Q: What surface of the target does this minibinder cover? The target is a DUF5615 domain-containing protein from Nitrospirota.

Target sequence: MVRFLIDQDVYRVTSDQLKAWGYDVVLAQDIGMQRAADRSLLLHAKETGRLLVTRDKDYGSLVFLEEICSSGVILLRMTPLSIDDVHKELRLFLQKYTEEELKYLFCVIEPHRFRIRHLKM

Starting binder: RRERLRALRRALDRWERRGGQEQLDAVFAAIRRVDPSELREAVRWWAVFADDDEPFRRRLRRVIRRVERRQ

Co-folded model of the target and the binder:
Amino acid sequence: MVRFLIDQDVYRVTSDQLKAWGYDVVLAQDIGMQRAADRSLLLHAKETGRLLVTRDKDYGSLVFLEEICSSGVILLRMTPLSIDDVHKELRLFLQKYTEEELKYLFCVIEPHRFRIRHLKM
Amino acid sequence: RRERLRALRRALDRWERRGGQEQLDAVFAAIRRVDPSELREAVRWWAVFADDDEPFRRRLRRVIRRVERRQ
Repeated sequence: MVRFLIDQDVYRVTSDQLKAWGYDVVLAQDIGMQRAADRSLLLHAKETGRLLVTRDKDYGSLVFLEEICSSGVILLRMTPLSIDDVHKELRLFLQKYTEEELKYLFCVIEPHRFRIRHLKM
Repeated sequence: RRERLRALRRALDRWERRGGQEQLDAVFAAIRRVDPSELREAVRWWAVFADDDEPFRRRLRRVIRRVERRQ
């Protein structure tokens, strides 16, 4: 079962949706990391075997430029108006890949599409 | 410094010719050695917004030229 760490900038409705789909979800604020540096949150996700879910575009440079050893990352590009479309696309992405595959992907979820970048092994 | 920019340009040329993750990793390693502020934004843009790698390669070449003119 895929396990998630949810960045504090993700809407509550999204973390609730992931729980409703049956996933193991931990919120950054529930473990006292709501104000943690992005680097610290990314490392914690890796250490605990969780995929990081975030809306913060800076994670792209952290993962690919800063040499942070990361587990999989899901970047949500959504607004309140696109929540349903992004949730639909997120579900399609999560159903397409195995748990093992997901930990090596940086995925950008948009309304009606997703894009992937492969993480350094 | 100019040596590091030349190394980045060479890594970018190799990536354009050969493609693949190994060459892309070398480009990122070269970026880290130069001045990551402007190049960080290009990497973020690529990761989040780009549909393919060609616009990213063009953007990197433009940033490299701009940085060279300042030195």

A: It covers a target helix bearing Lys57, Gly60, Phe64 and Leu65, and strands bearing Leu75, Arg77, Arg113, Arg115 and Arg117. All structures, gains, losses and neutral effects here are computed, not measured. Each round mutates the parent, the best binder so far.

Q: What about phenylalanine 28 to leucine, phenylalanine 49 to glutamate and aspartate 53 to asparagine?

A: Phe28 rests on target Phe64, Phe49 on target Lys57 and Arg77, and Asp53 has no steady partner. The combination is predicted to be strongly deleterious. No reliable binding arrangement emerges, and no single mutation can be blamed.

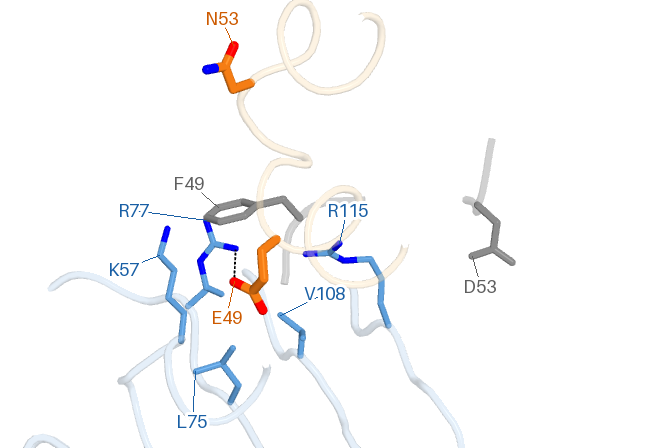
Phenylalanine 49 to glutamate and aspartate 53 to asparagine (old gray, new orange), with target Lys57 and Arg77 (blue). In every panel, a dashed line is a polar contact in that particular model; the text follows the consensus of the predictions, so the two can differ.

Q: And alanine 47 to leucine?

A: Ala47 sits against target Gly60 and Phe64. Leucine is predicted to destabilize the complex severely. The binder's placement becomes uncertain, probably because a site that suits a methyl group cannot hold leucine.

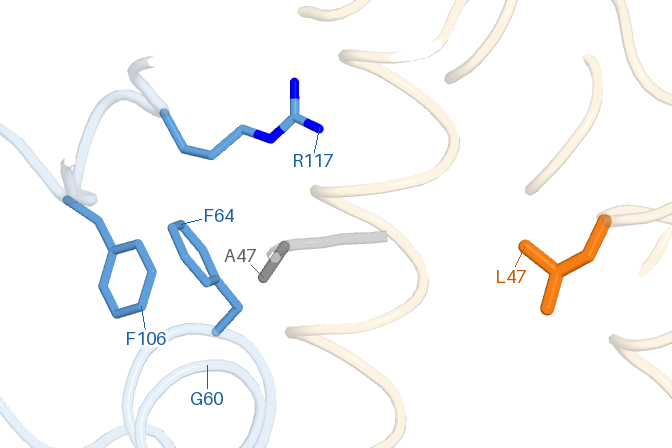
Alanine 47 to leucine, overlaid on the parent's pose, with target Gly60 and Phe64.

Q: What does valine 43 to tyrosine do?

A: Val43 touches target Leu65. This mutation is predicted to weaken binding greatly. No dependable pose remains, which suggests that the ring crowds the target helix.

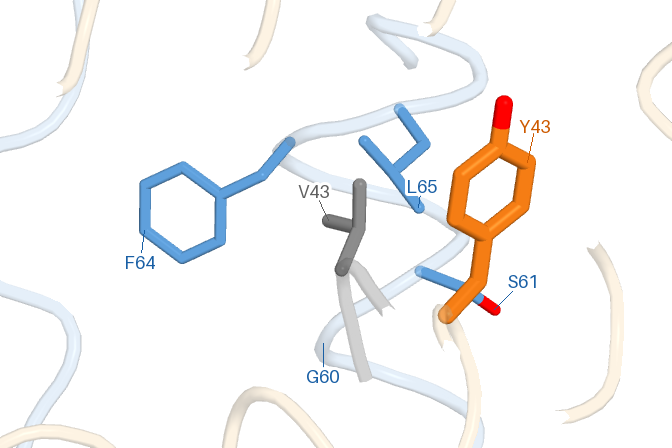
Valine 43 to tyrosine, with target Phe64 and Leu65.

Q: How about arginine 32 to alanine with phenylalanine 49 to glutamate?

A: Arg32 forms a salt bridge with target Glu67 and a hydrogen bond to target Leu65's backbone, while Phe49 meets target Lys57 and Arg77. The pair is predicted to be highly deleterious. The model cannot place the binder confidently, so contacts offer no explanation.

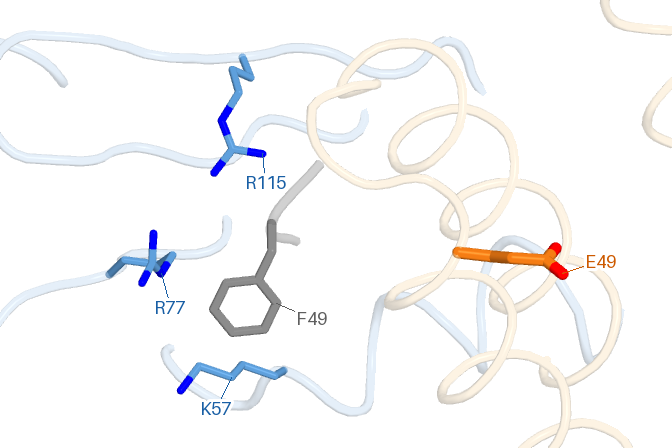
Phenylalanine 49 to glutamate, overlaid on the parent's pose, with target Lys57 and Arg77.

Q: And phenylalanine 28 to leucine with proline 36 to serine?

A: Phe28 lies against target Phe64, and Pro36, in a loop, grazes target Leu65. Together the mutations are predicted to be beneficial, and both enter the parent. Leu28 keeps its partner, while Ser36 has no steady one. Binder Arg44 gains target Ser61, and Arg32 loses its Leu65 hydrogen bond and Glu67 packing. A better hydrophobic fit or a more flexible loop could be responsible.

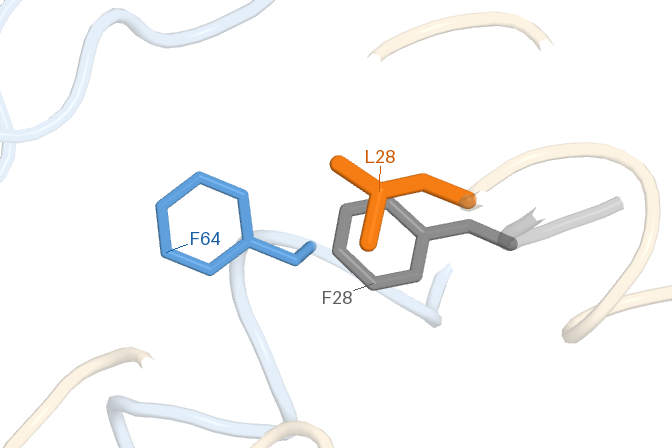
Phenylalanine 28 to leucine, with target Phe64.

Q: What of glutamine 21 to methionine with valine 43 to alanine?

A: Gln21 brushes target His118, and Val43 leans on target Leu65. These changes are predicted to destabilize the complex sharply. The pose becomes unreliable, possibly through lost packing at position 43, though neither mutation is isolated.

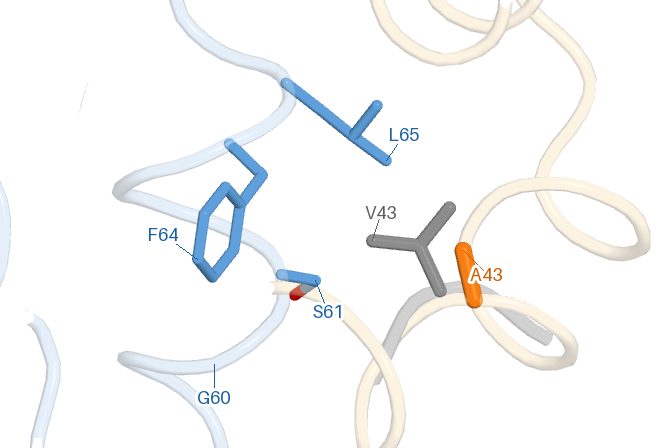
Valine 43 to alanine, overlaid on the parent's pose, with target Leu65.

Q: And valine 48 to methionine with aspartate 51 to tryptophan?

A: Val48 contacts target Lys57 and Leu75, and its backbone hydrogen-bonds to target Arg115. Asp51 pairs with target Arg113 and Arg115. Binding is predicted to weaken greatly. Met48 keeps the packing but loses the hydrogen bond, and Trp51 lies across target Glu110, Arg113, Phe114 and Arg115. The added surface apparently cannot replace the lost polar bonds.

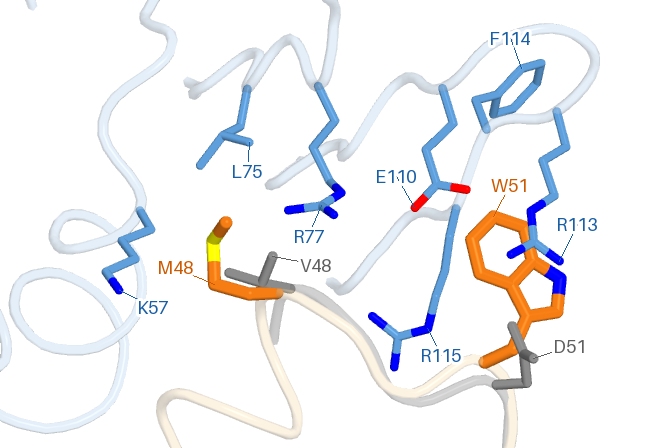
Valine 48 to methionine and aspartate 51 to tryptophan, with target Leu75, Arg113 and Arg115.

Q: What about arginine 14 to glutamate, valine 48 to threonine and alanine 50 to glycine?

A: Arg14 has no steady target partner, Val48 meets target Lys57 and Leu75, and Ala50's backbone bonds to target Arg115 and Arg117. This round is predicted to be strongly deleterious. Thr48 and Gly50 preserve their contacts, and only binder Arg44's touch on target Ser61 disappears, which explains little. Added polarity or flexibility might be the cost.

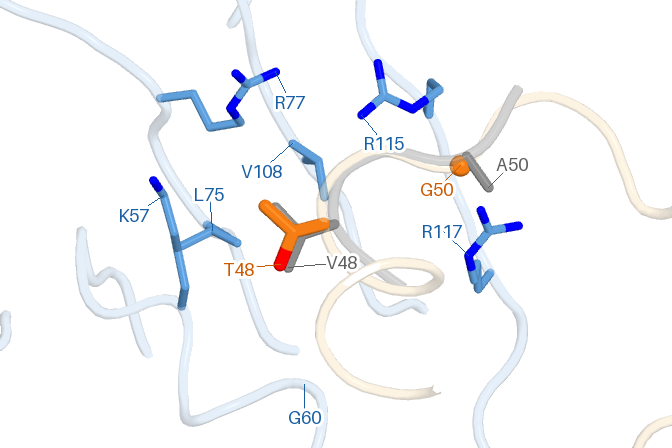
Valine 48 to threonine and alanine 50 to glycine, with target Leu75, Arg115 and Arg117.

Q: And alanine 50 to leucine?

A: Ala50 ties the binder's loop to target Arg115 and Arg117. Leucine here is predicted to destabilize the complex greatly. No trustworthy pose results, perhaps because its bulk keeps the backbone from reaching the target strand.

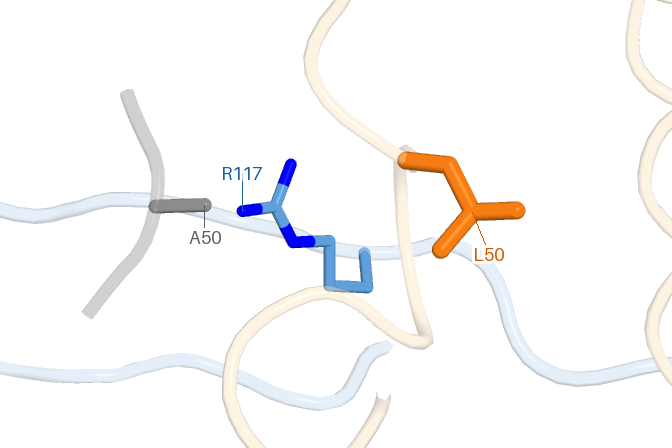
Alanine 50 to leucine, overlaid on the parent's pose, with target Arg117.

Q: What does arginine 32 to alanine do alone?

A: Arg32 now touches target Leu65 and hydrogen-bonds to target Phe64's backbone. Shortening it is predicted to strengthen binding, and the mutation is kept. Ala32 still touches Leu65, although binder Arg44 loses target Ser61. A small, helix-favoring residue may supply the useful packing without immobilizing a long side chain.

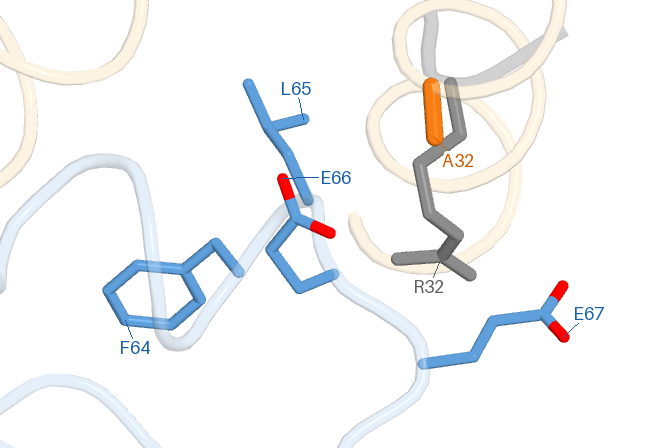
Arginine 32 to alanine, with target Phe64 and Leu65.

Q: And phenylalanine 49 to glutamate alone?

A: The ring lies along target Lys57 and Arg77. Its replacement is predicted to be neutral, so the parent stays. Glu49 forms salt bridges with both, and binder Val48 gains Arg77, so charge pairing seems to offset lost ring packing. The contacts do not explain why Ala32 with Glu49 fares so much worse without Leu28 and Ser36.

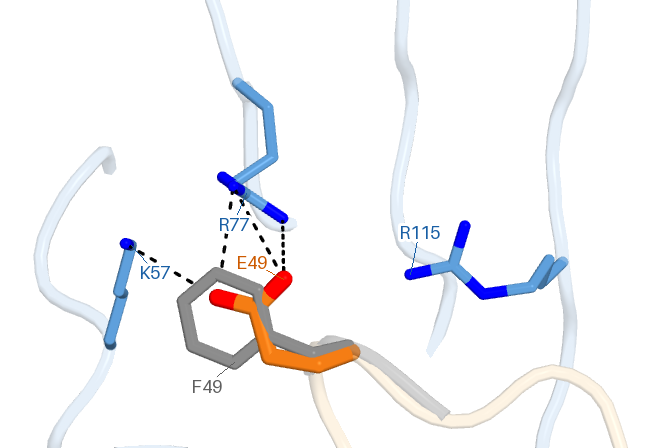
Phenylalanine 49 to glutamate, with target Lys57 and Arg77.

Q: How about alanine 32 to tryptophan with tryptophan 46 to methionine?

A: Ala32 touches target Leu65, while Trp46 spans target Phe64 and Arg117 and bonds to the latter through its backbone. The pair is predicted to be severely deleterious. The binding arrangement becomes uncertain, which could reflect crowding at 32, the missing ring at 46, or both.

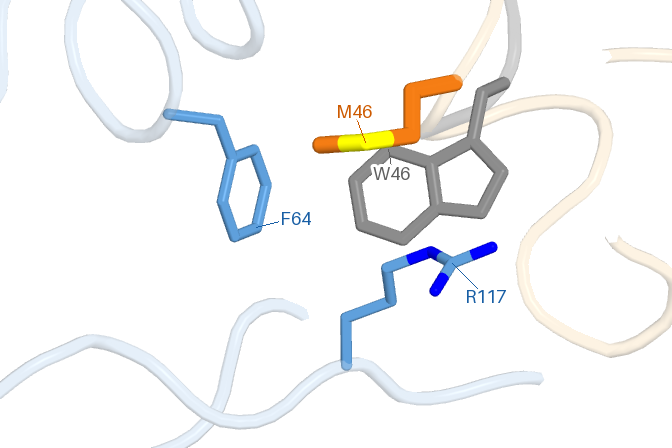
Tryptophan 46 to methionine, with target Phe64 and Arg117.

Q: And arginine 44 to methionine?

A: Arg44 runs alongside target Lys57 and forms a salt bridge with target Asp58. The predicted effect is neutral, leaving the parent unchanged. Met44 retains only the Lys57 contact, suggesting that the bridge adds little.

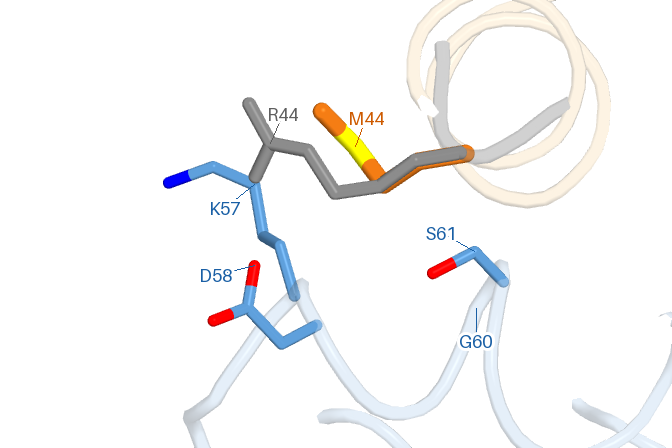
Arginine 44 to methionine, with target Lys57 and Asp58.

Q: What of valine 48 to glutamate?

A: Val48 nestles against target Lys57 and Leu75, its backbone bonded to target Arg115. Glutamate is predicted to weaken binding sharply. It keeps these contacts and adds a salt bridge to target Arg77, but binder Ala50 loses its Arg115 bond and Phe49 its Lys57 contact. Placing a charge beside leucine probably costs more than the bridge returns.

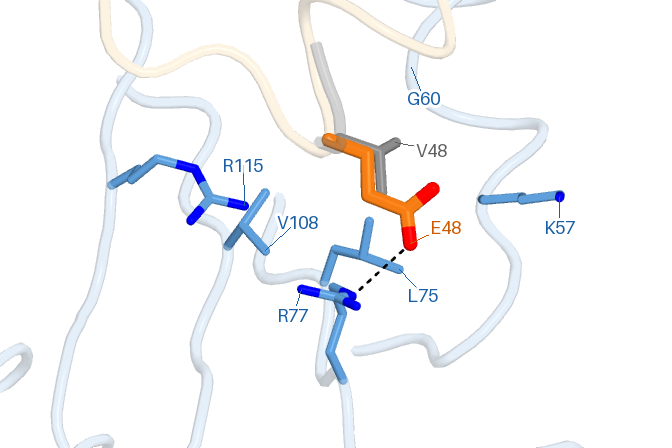
Valine 48 to glutamate, with target Lys57, Leu75 and Arg77.

Q: And isoleucine 31 to tryptophan, valine 43 to leucine and aspartate 51 to glutamate?

A: Ile31 and Val43 both contact target Leu65, and Asp51 pairs with target Arg113. Enlarging all three is predicted to be highly deleterious. The binder has no reliable placement, and crowding around Leu65 is one plausible cause.

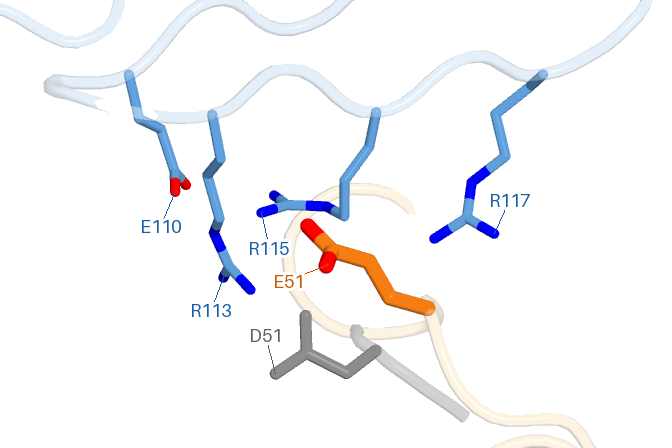
Aspartate 51 to glutamate, overlaid on the parent's pose, with target Arg113 and Arg115.

Q: What about arginine 1 to methionine, phenylalanine 49 to glutamate and arginine 57 to methionine?

A: Binder Arg1 and Arg57 lack steady target contacts, while Phe49 rests on target Lys57 and Arg77. The set is predicted to stabilize the complex and is kept. Glu49 bridges to both partners, and binder Arg40 and Val48 gain target Ser61 and Arg77, respectively. Neither methionine makes a steady contact. Since Glu49 alone is predicted to be neutral, shedding positive charge may help against this basic surface.

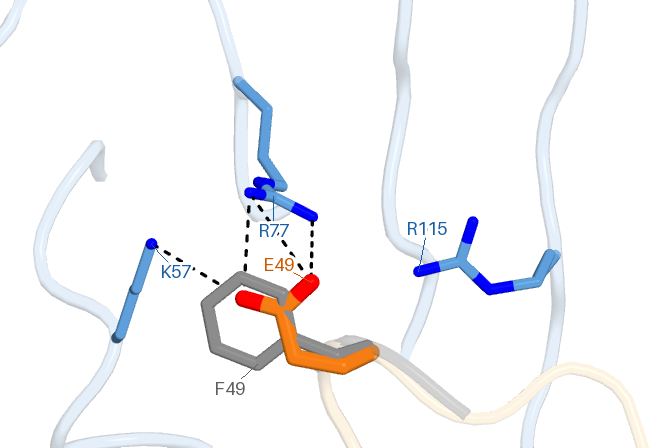
Phenylalanine 49 to glutamate, with target Lys57, Arg77 and Arg115.

Q: Which design comes out best?

A: The one carrying Met1, Leu28, Ala32, Ser36, Glu49 and Met57, which together are predicted to strengthen binding greatly over the start: MRERLRALRRALDRWERRGGQEQLDAVLAAIARVDSSELREAVRWWAVEADDDEPFMRRLRRVIRRVERRQ

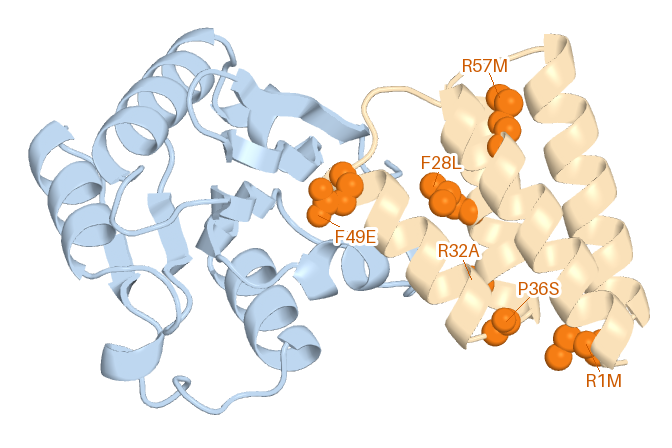
The final complex, with the target pale blue, the binder pale orange and changed side chains as orange spheres.

Q: What does this target want from a binder?

A: The predictions favor closely fitted hydrophobic cover for target Phe64 and Leu65, supplied by binder Leu28, Ile31, Ala32, Val43, Trp46 and Ala47. Along the target's strands, they favor a compact, nonpolar Val48 and backbone hydrogen bonds from binder positions 46, 48 and 50 to target Arg115 and Arg117.

Acidic side chains at binder positions 49, 51 and 53 complement the target's positive charges, although Glu49 accompanies a gain only when two arginines are also removed. Position 44 tolerates losing its salt bridge. The predictions disfavor added bulk at 43, 47 and 50, a negative charge at 48, and new contacts that come at the expense of the backbone bonds.